# Reshaping a nanobody's interface with an archaeal formyltransferase

The surface covered by this nanobody combined a hydrophobic patch, where strands met a helix, with a more polar rim of loops. It belonged to phosphoribosylglycinamide formyltransferase 1 from an Altiarchaeales archaeon, and the sequence used may represent just one domain.

Target sequence: MKVHRMALAHGVKISGCTVMFVDEGKDTGPIIIQKAVPVLEDDTEDTLAERVMSAEKVAYSEALRLFGENRLQVLGDRVRILRKD

Starting nanobody: QVQLVESGGGSVQAGGSLRLSCAASGSSFSIYNMGWYRQAPGKQRELVAAILSNGGTLYADFVKGRFTISRDNAKNTVYLQMNSLKPEDTAVYYCKAVRNRDGNPYSNIEYWGQGTQVTVSS

In silico complex, binder last:
């Protein structure tokens, strides 16, 4: 909630979310998908938070789909998304 | 080239636990992305959980913290710990392994195991 409050206070027009794999016992991992989320003029902390949460769910579903399509290539600590055949 | 053998399936009552194992033979296990899928009668096979070669994990929404995927590269084995099992988890569970062929990032080869039956009764 604080990050959304700060975005609104500074007049930010774009916010976002990041989906990443999480290593066992860690809070971080390789980034797979990032989504940009618009900040609307009449947003509150709650409406912005809900929009970001919805984007996070979509991004996570995309990561699962990309795995099912065999489009995730591991390059050390990075993950590349391969094009469809 | 790579053979996958699942084990650990069986019958349990709802609320019980099972641990599935998938042993790999053949090529180097450590470079494969691994996944568990399941297929119930009359339904499409669906992804349950995935673990990448670097250890990153993904879970289907229906898992809701009940299952944990892990891998042991020294034993060439991937595991699925299934807790709080429900009758709707009844299915044949399949292991999948995927790697890029000959260094070409756009040519993936996938291998599947034979499946292991999980039955959860009320």
């Amino acid at each position: 909630m604080k990050v959304h409050r700060m975005a609104l206070a500074h007049g930010v027009k774009i916010s976002g979310c990041t989906v990443m794999f999480v290593d066992e016992g860690k809070d971080t991992g390789p980034i797979i998908i990032q989504k940009a989320v618009p900040v609307l003029e009449d947003d509150t902390e709650d409406t912005l938070a809900e929009r970001v949460m919805s984007a996070e769910k979509v991004a996570y579903s995309e990561a699962l789909r990309l795995f099912g399509e065999n489009r995730l290539q591991v390059l050390g600590d990075r993950v590349r998304i391969l094009r469809k055949d | 080239q790579v053979q996958l053998v699942e084990s650990g399936g069986g019958s349990v009552q709802a609320g019980g636990s099972l641990r599935l194992s998938c042993a790999a033979s053949g090529s180097s296990f450590s470079i494969y992305n691994m996944g568990w899928y399941r297929q119930a009668p009359g339904k499409q096979r669906e992804l349950v959980a995935a673990i990448l070669s670097n250890g990153g994990t993904l879970y289907a929404d229906f898992v809701k913290g009940r299952f944990t995927i892990s891998r042991d590269n020294a034993k060439n084995t991937v595991y699925l710990q299934m807790n709080s099992l429900k009758p709707e988890d009844t299915a044949v569970y399949y292991c999948k392994a995927v790697r890029n062929r000959d260094g070409n990032p756009y040519s993936n080869i996938e291998y599947w195991g034979q499946g292991t039956q999980v039955t959860v009764s009320s």

Numbering runs sequentially along each chain, rather than by an antibody scheme. Initially, CDR2 and nearby framework residues lay over target F21, L64, F67 and V74, while CDR3 gathered around target N70.

All structures and binding outcomes came from a model's predictions, and none was measured. Each variant was built from and compared with the best design so far, called the reference.

## G55R

Binder G55, in CDR2, only grazed target D23. With arginine there, predicted affinity was lower. R55 brushed target V22 and D23 without forming a salt bridge, so the glycine's flexibility may have been surrendered for little return.

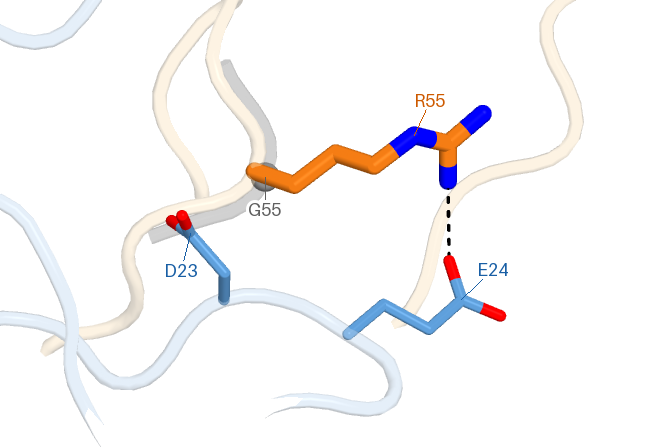
G55R near target D23 and E24, with the old side chain gray, the new one orange and target residues blue. Here and below, any dashes link polar atoms that lie close in one sampled model; the description keeps to bonds found in a majority of the models.

## L52I

Binder L52, in CDR2, rested against target F21, F67 and V74. The change to isoleucine was predicted to weaken binding. I52 lost target F67, while binder N33 lost its hydrogen bond to the target L72 backbone and binder N54 left target V74. Branching closer to the backbone probably suited this patch less well.

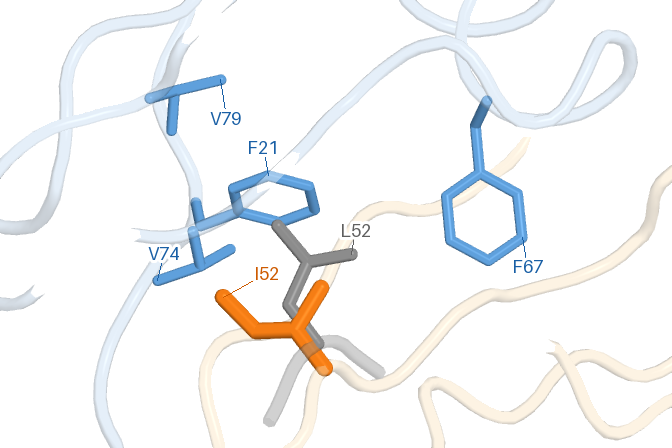
L52I among target F21, F67, V74 and V79.

## G35R and K96A

Binder G35 in CDR1 scarcely reached target F67, whereas K96 in CDR3 lay against that ring and hydrogen-bonded to target N70. The variant was predicted to bind far worse. It could not be placed reliably on the target. Crowding by arginine and loss of the lysine's contacts were both plausible causes.

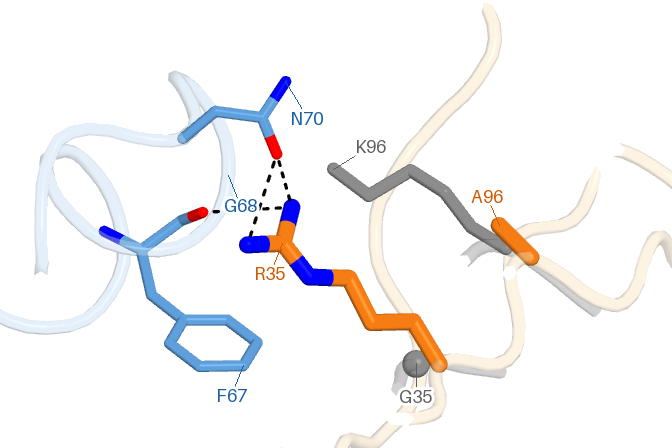
G35R and K96A with target F67, G68 and N70.

## N33P and L58F

Binder N33 in CDR1 hydrogen-bonded to the target L72 backbone, and L58 in CDR2 contacted target F21, Y60 and A63. This pair underperformed badly in silico, leaving the binding geometry uncertain. Proline cannot donate a hydrogen bond and phenylalanine needs more room, so either could have been responsible.

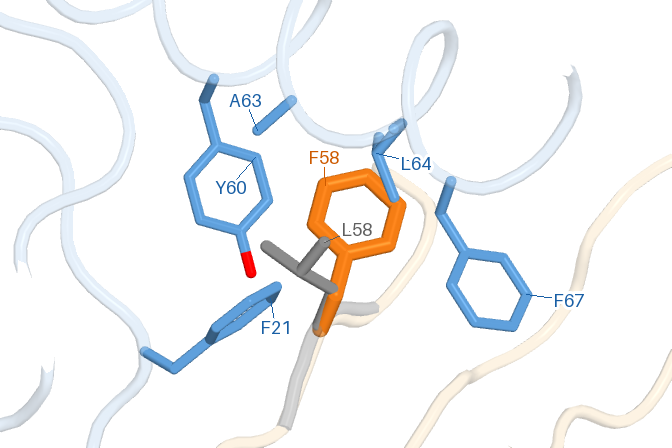
L58F, overlaid on the reference pose, with target F21, Y60, A63, L64 and F67.

## G56Y and Y59A

In CDR2, G56 lightly touched target F21 and V22, and the Y59 backbone hydrogen-bonded to target Y60. Predicted affinity was essentially unchanged, and the starting design remained the reference. The nanobody shifted, laying Y56 against target F21, D23, P30 and V74. However, the Y60 bond disappeared and binder L52 and N54 left target V74, so gains and losses may have cancelled.

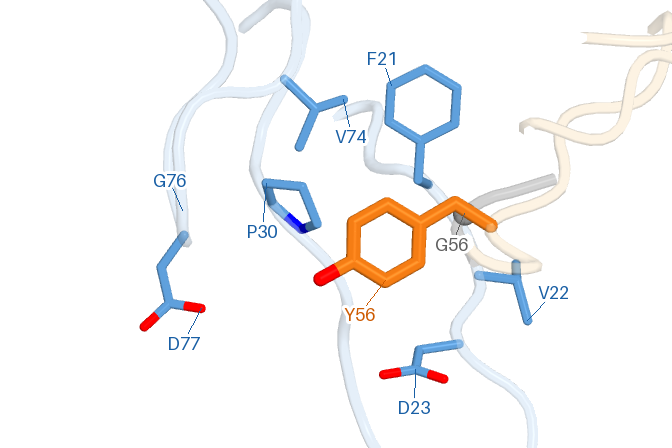
G56Y with target neighbours including F21, D23, P30 and V74.

## N54M and V98T

Binder N54 in CDR2 sat against target V74, and V98 in CDR3 against target N70. Together, the changes were expected to hurt substantially. No dependable complex emerged, so contacts could not show which was at fault.

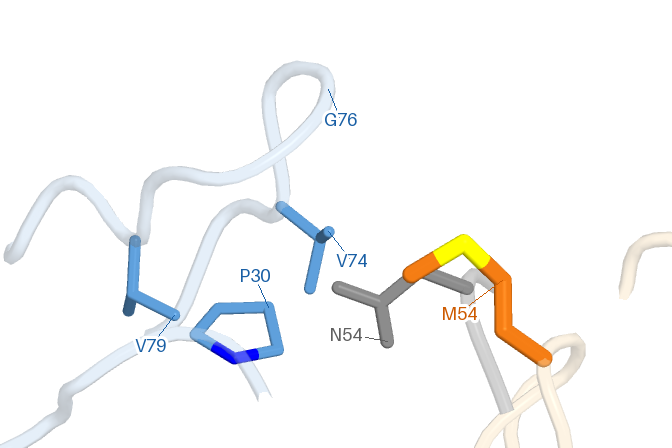
N54M beside target P30, V74, G76 and V79.

## K96I and Y106F

Within CDR3, K96 engaged target F67 and N70, while Y106 leaned on target L82 and R83. Predicted affinity was far lower for this variant, whose placement was unresolved. Both changes removed polar groups, and losing the lysine's hydrogen bond may have contributed.

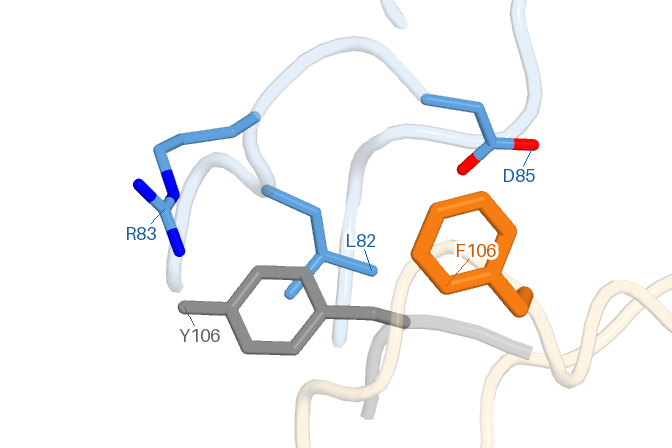
Y106F, superimposed on the reference pose, near target L82, R83 and D85.

## V98Q and N108P

Binder V98 and N108, both in CDR3, contacted target N70, with N108 also hydrogen-bonding to its backbone. The variant was predicted to bind better and became the reference.

Q98 lay against target F67 and N70 and hydrogen-bonded to the F67 backbone, while P108 hardly touched N70. The binder R99 backbone gained a bond to target N70 as binder K96 lost its own, and binder L52 reached target V79. Glutamine's long polar side chain probably suited this rim, and proline may have steadied the loop, but their effects were not separated.

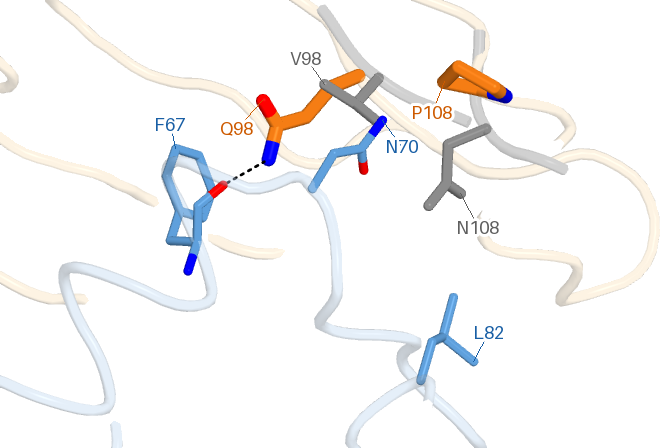
V98Q and N108P with target F67, N70 and L82.

## L58G

Binder L58 now contacted target F21, I32, Y60, A63 and L64. Removing its side chain was predicted to strengthen binding, and the change was carried forward.

G58 made only faint contacts, but binder T57 gained a backbone-to-backbone hydrogen bond with target V22, and framework L47 regained target L64. Despite its extensive packing, the leucine had possibly kept CDR2 from pairing with the target strand.

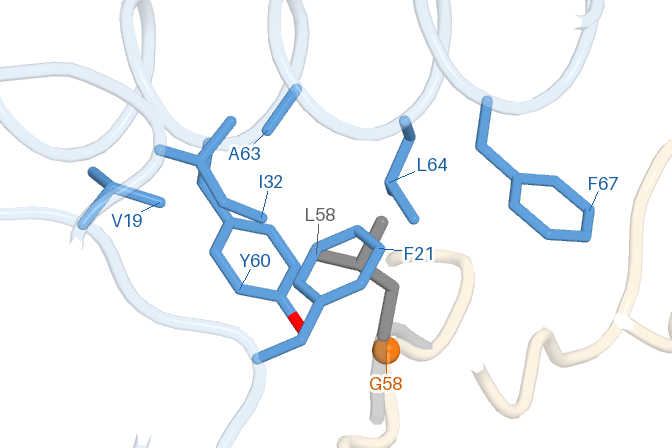
L58G facing target residues including F21, I32, Y60, A63 and L64.

## N100Q and E110L

The CDR3 residues N100 and E110 both hydrogen-bonded to target N70, and N100 also touched target L82. In silico, the variant fell far short of the reference. Q100 preserved the asparagine's bonds, but L110 could only rest against N70, and binder P105 and Y106 lost contacts with the target's tail. Leucine may have been a poor partner for the N70 amide, though it was not tested alone.

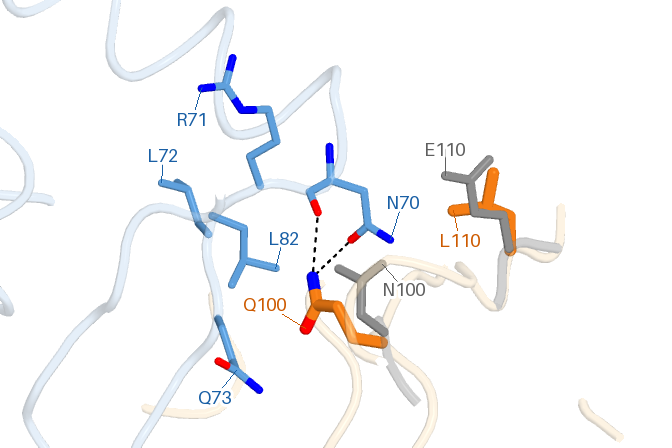
N100Q and E110L around target N70, R71, L72, Q73 and L82.

## M34F and G56Y

Binder M34 in CDR1 skimmed target F67, as binder G56 did target F21, V22 and D23. The combination was predicted to weaken binding greatly. F34 remained marginal, while Y56 spread across a patch including target F21, P30 and D77. Those added contacts did not explain the result. Phenylalanine might have strained the nanobody core, or tyrosine might have suited the remodelled CDR2 less well.

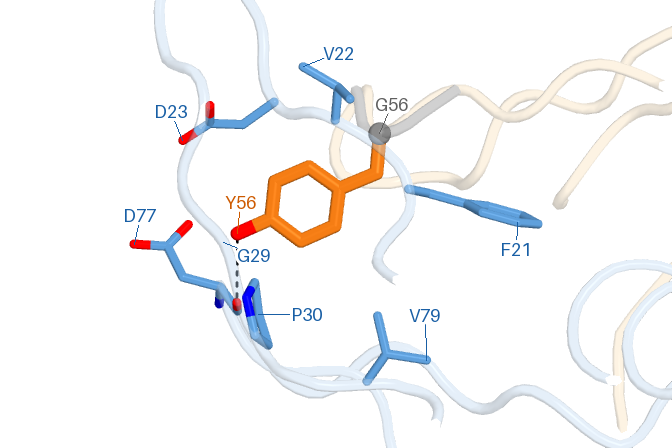
G56Y with target F21, V22, D23, G29, P30, D77 and V79.

## L52P and G103I

Binder L52 covered target F21, F67 and V74, and the backbone of G103 in CDR3 hydrogen-bonded to target R80. Predicted affinity dropped steeply, and no trustworthy arrangement was found. Proline could have distorted CDR2, while isoleucine could have blocked a turn accessible to glycine.

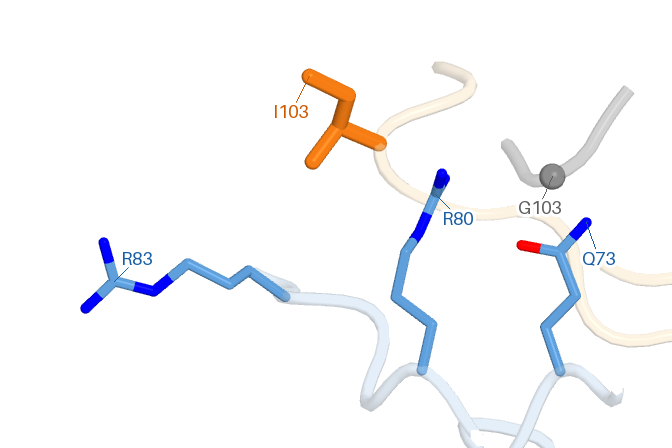
G103I, placed on the reference pose, near target Q73, R80 and R83.

## Q98S

Binder Q98 touched target F67 and N70 and bonded to the F67 backbone. Shortening it to serine was expected to hurt. S98 bonded to target N70 instead, and binder K96 regained its own bond there, but binder R99 and N100 lost bonds to that residue. Polarity alone was apparently no substitute for glutamine's reach.

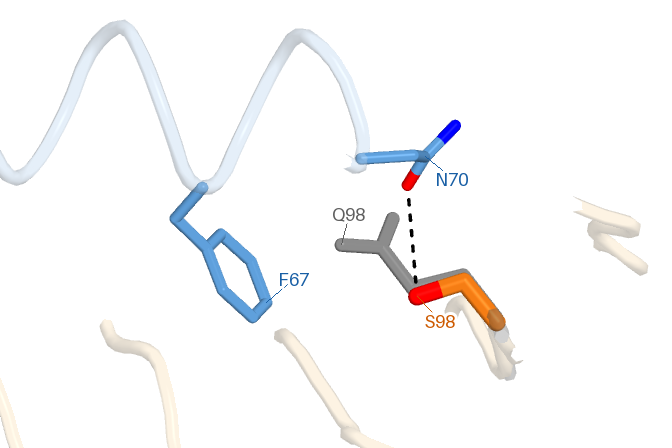
Q98S beside target F67 and N70.

## L52A and Q98T

Binder L52 and Q98 both contacted target F67, from the hydrophobic patch and the polar rim respectively. The variant underperformed by a wide margin in silico and had no reliable bound orientation. Shortening both side chains probably stripped support from around F67, consistent with the earlier single changes at these positions.

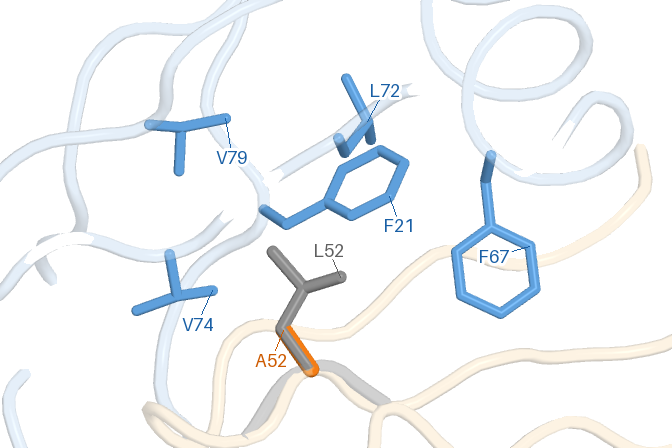
L52A, mapped onto the reference pose, with target F21, F67, L72, V74 and V79.

## R99Q

Binder R99, in CDR3, hydrogen-bonded to target N70 through its backbone. The glutamine variant was predicted to bind worse. Q99 had no persistent target contact, binder N100 lost a bond to target N70, and binder P105 left target L82 and K84. The arginine side chain may therefore have acted indirectly, by shaping the loop.

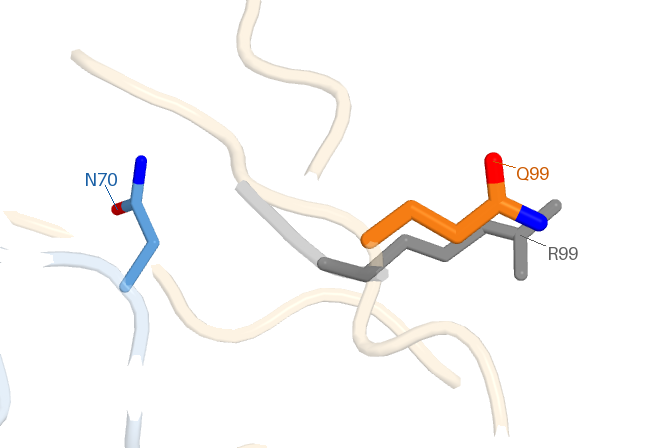
R99Q next to target N70.

## G55R and P105V

Binder G55 lay at the fringe of target V22 and D23, and P105 in CDR3 rested on target L82 and K84. This variant outperformed the reference in silico and replaced it.

Neither new side chain made more than glancing contact. Binder Y106, however, traded its bond to the target D85 backbone for one to the E69 backbone and settled against target N70 and R71, while binder E110 lost its N70 bond. Since G55R alone had been unfavorable, removing the proline plausibly helped by letting CDR3 rearrange, although that earlier comparison used a different reference.

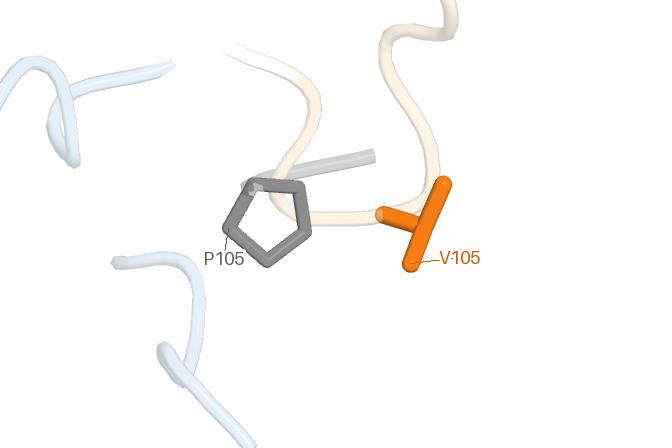
P105V, with the old binder laid onto the new pose and no target residue close enough to draw.

## S53R and Y106P

Binder S53 in CDR2 just reached target V74, while binder Y106 bonded to the target E69 backbone and contacted target N70, R71 and K84. Predicted affinity was lower after these changes. R53 pressed against target V74, and P106 lay on target R83 and D85. Binder P108 and I109 also lost their hold on target N70. Contacts gained elsewhere perhaps could not make up for the tyrosine.

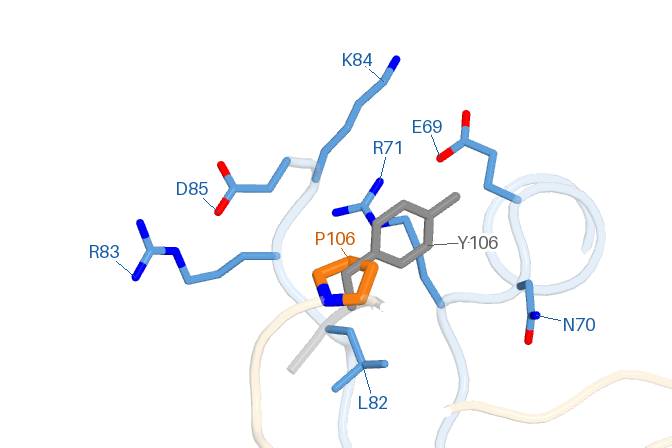
Y106P with target E69, N70, R71 and L82 through D85.

## The final design

The best design carried G55R, L58G, V98Q, P105V and N108P. It had a confidently modelled interface and was predicted to bind far better than the starting nanobody.

Final sequence: QVQLVESGGGSVQAGGSLRLSCAASGSSFSIYNMGWYRQAPGKQRELVAAILSNRGTGYADFVKGRFTISRDNAKNTVYLQMNSLKPEDTAVYYCKAQRNRDGNVYSPIEYWGQGTQVTVSS

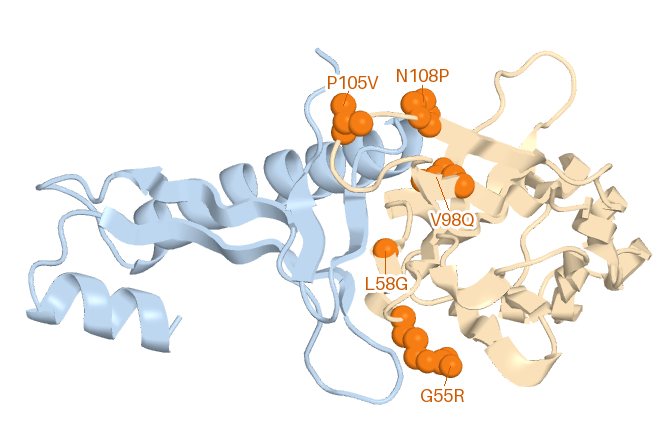
The whole final complex, with the target pale blue, the binder pale orange and the changed side chains as orange spheres.

## What this target wants from a binder

On the hydrophobic patch, the predictions favored leucine at binder position 52 against target F21, F67 and V74, supported by binder L47 and A50. Nearby they favored glycine at 58, which apparently let the binder T57 backbone pair with target V22.

On the rim, they favored side chains able to hydrogen-bond to the target backbone: binder Q98 to target F67, N100 to N70, Y106 to E69, N33 to L72 and N54 to G76. Target N70 was the hub for CDR3, also engaging the backbones of binder R99 and I109.

The predictions argued against isoleucine at binder position 52, short side chains at 98 and glutamine at 99. Removing polar groups at 33, 96, 106 or 110 also looked risky, though that evidence came only from paired changes. Overall, they favored a close fit to the target backbone over extra bulk in CDR2.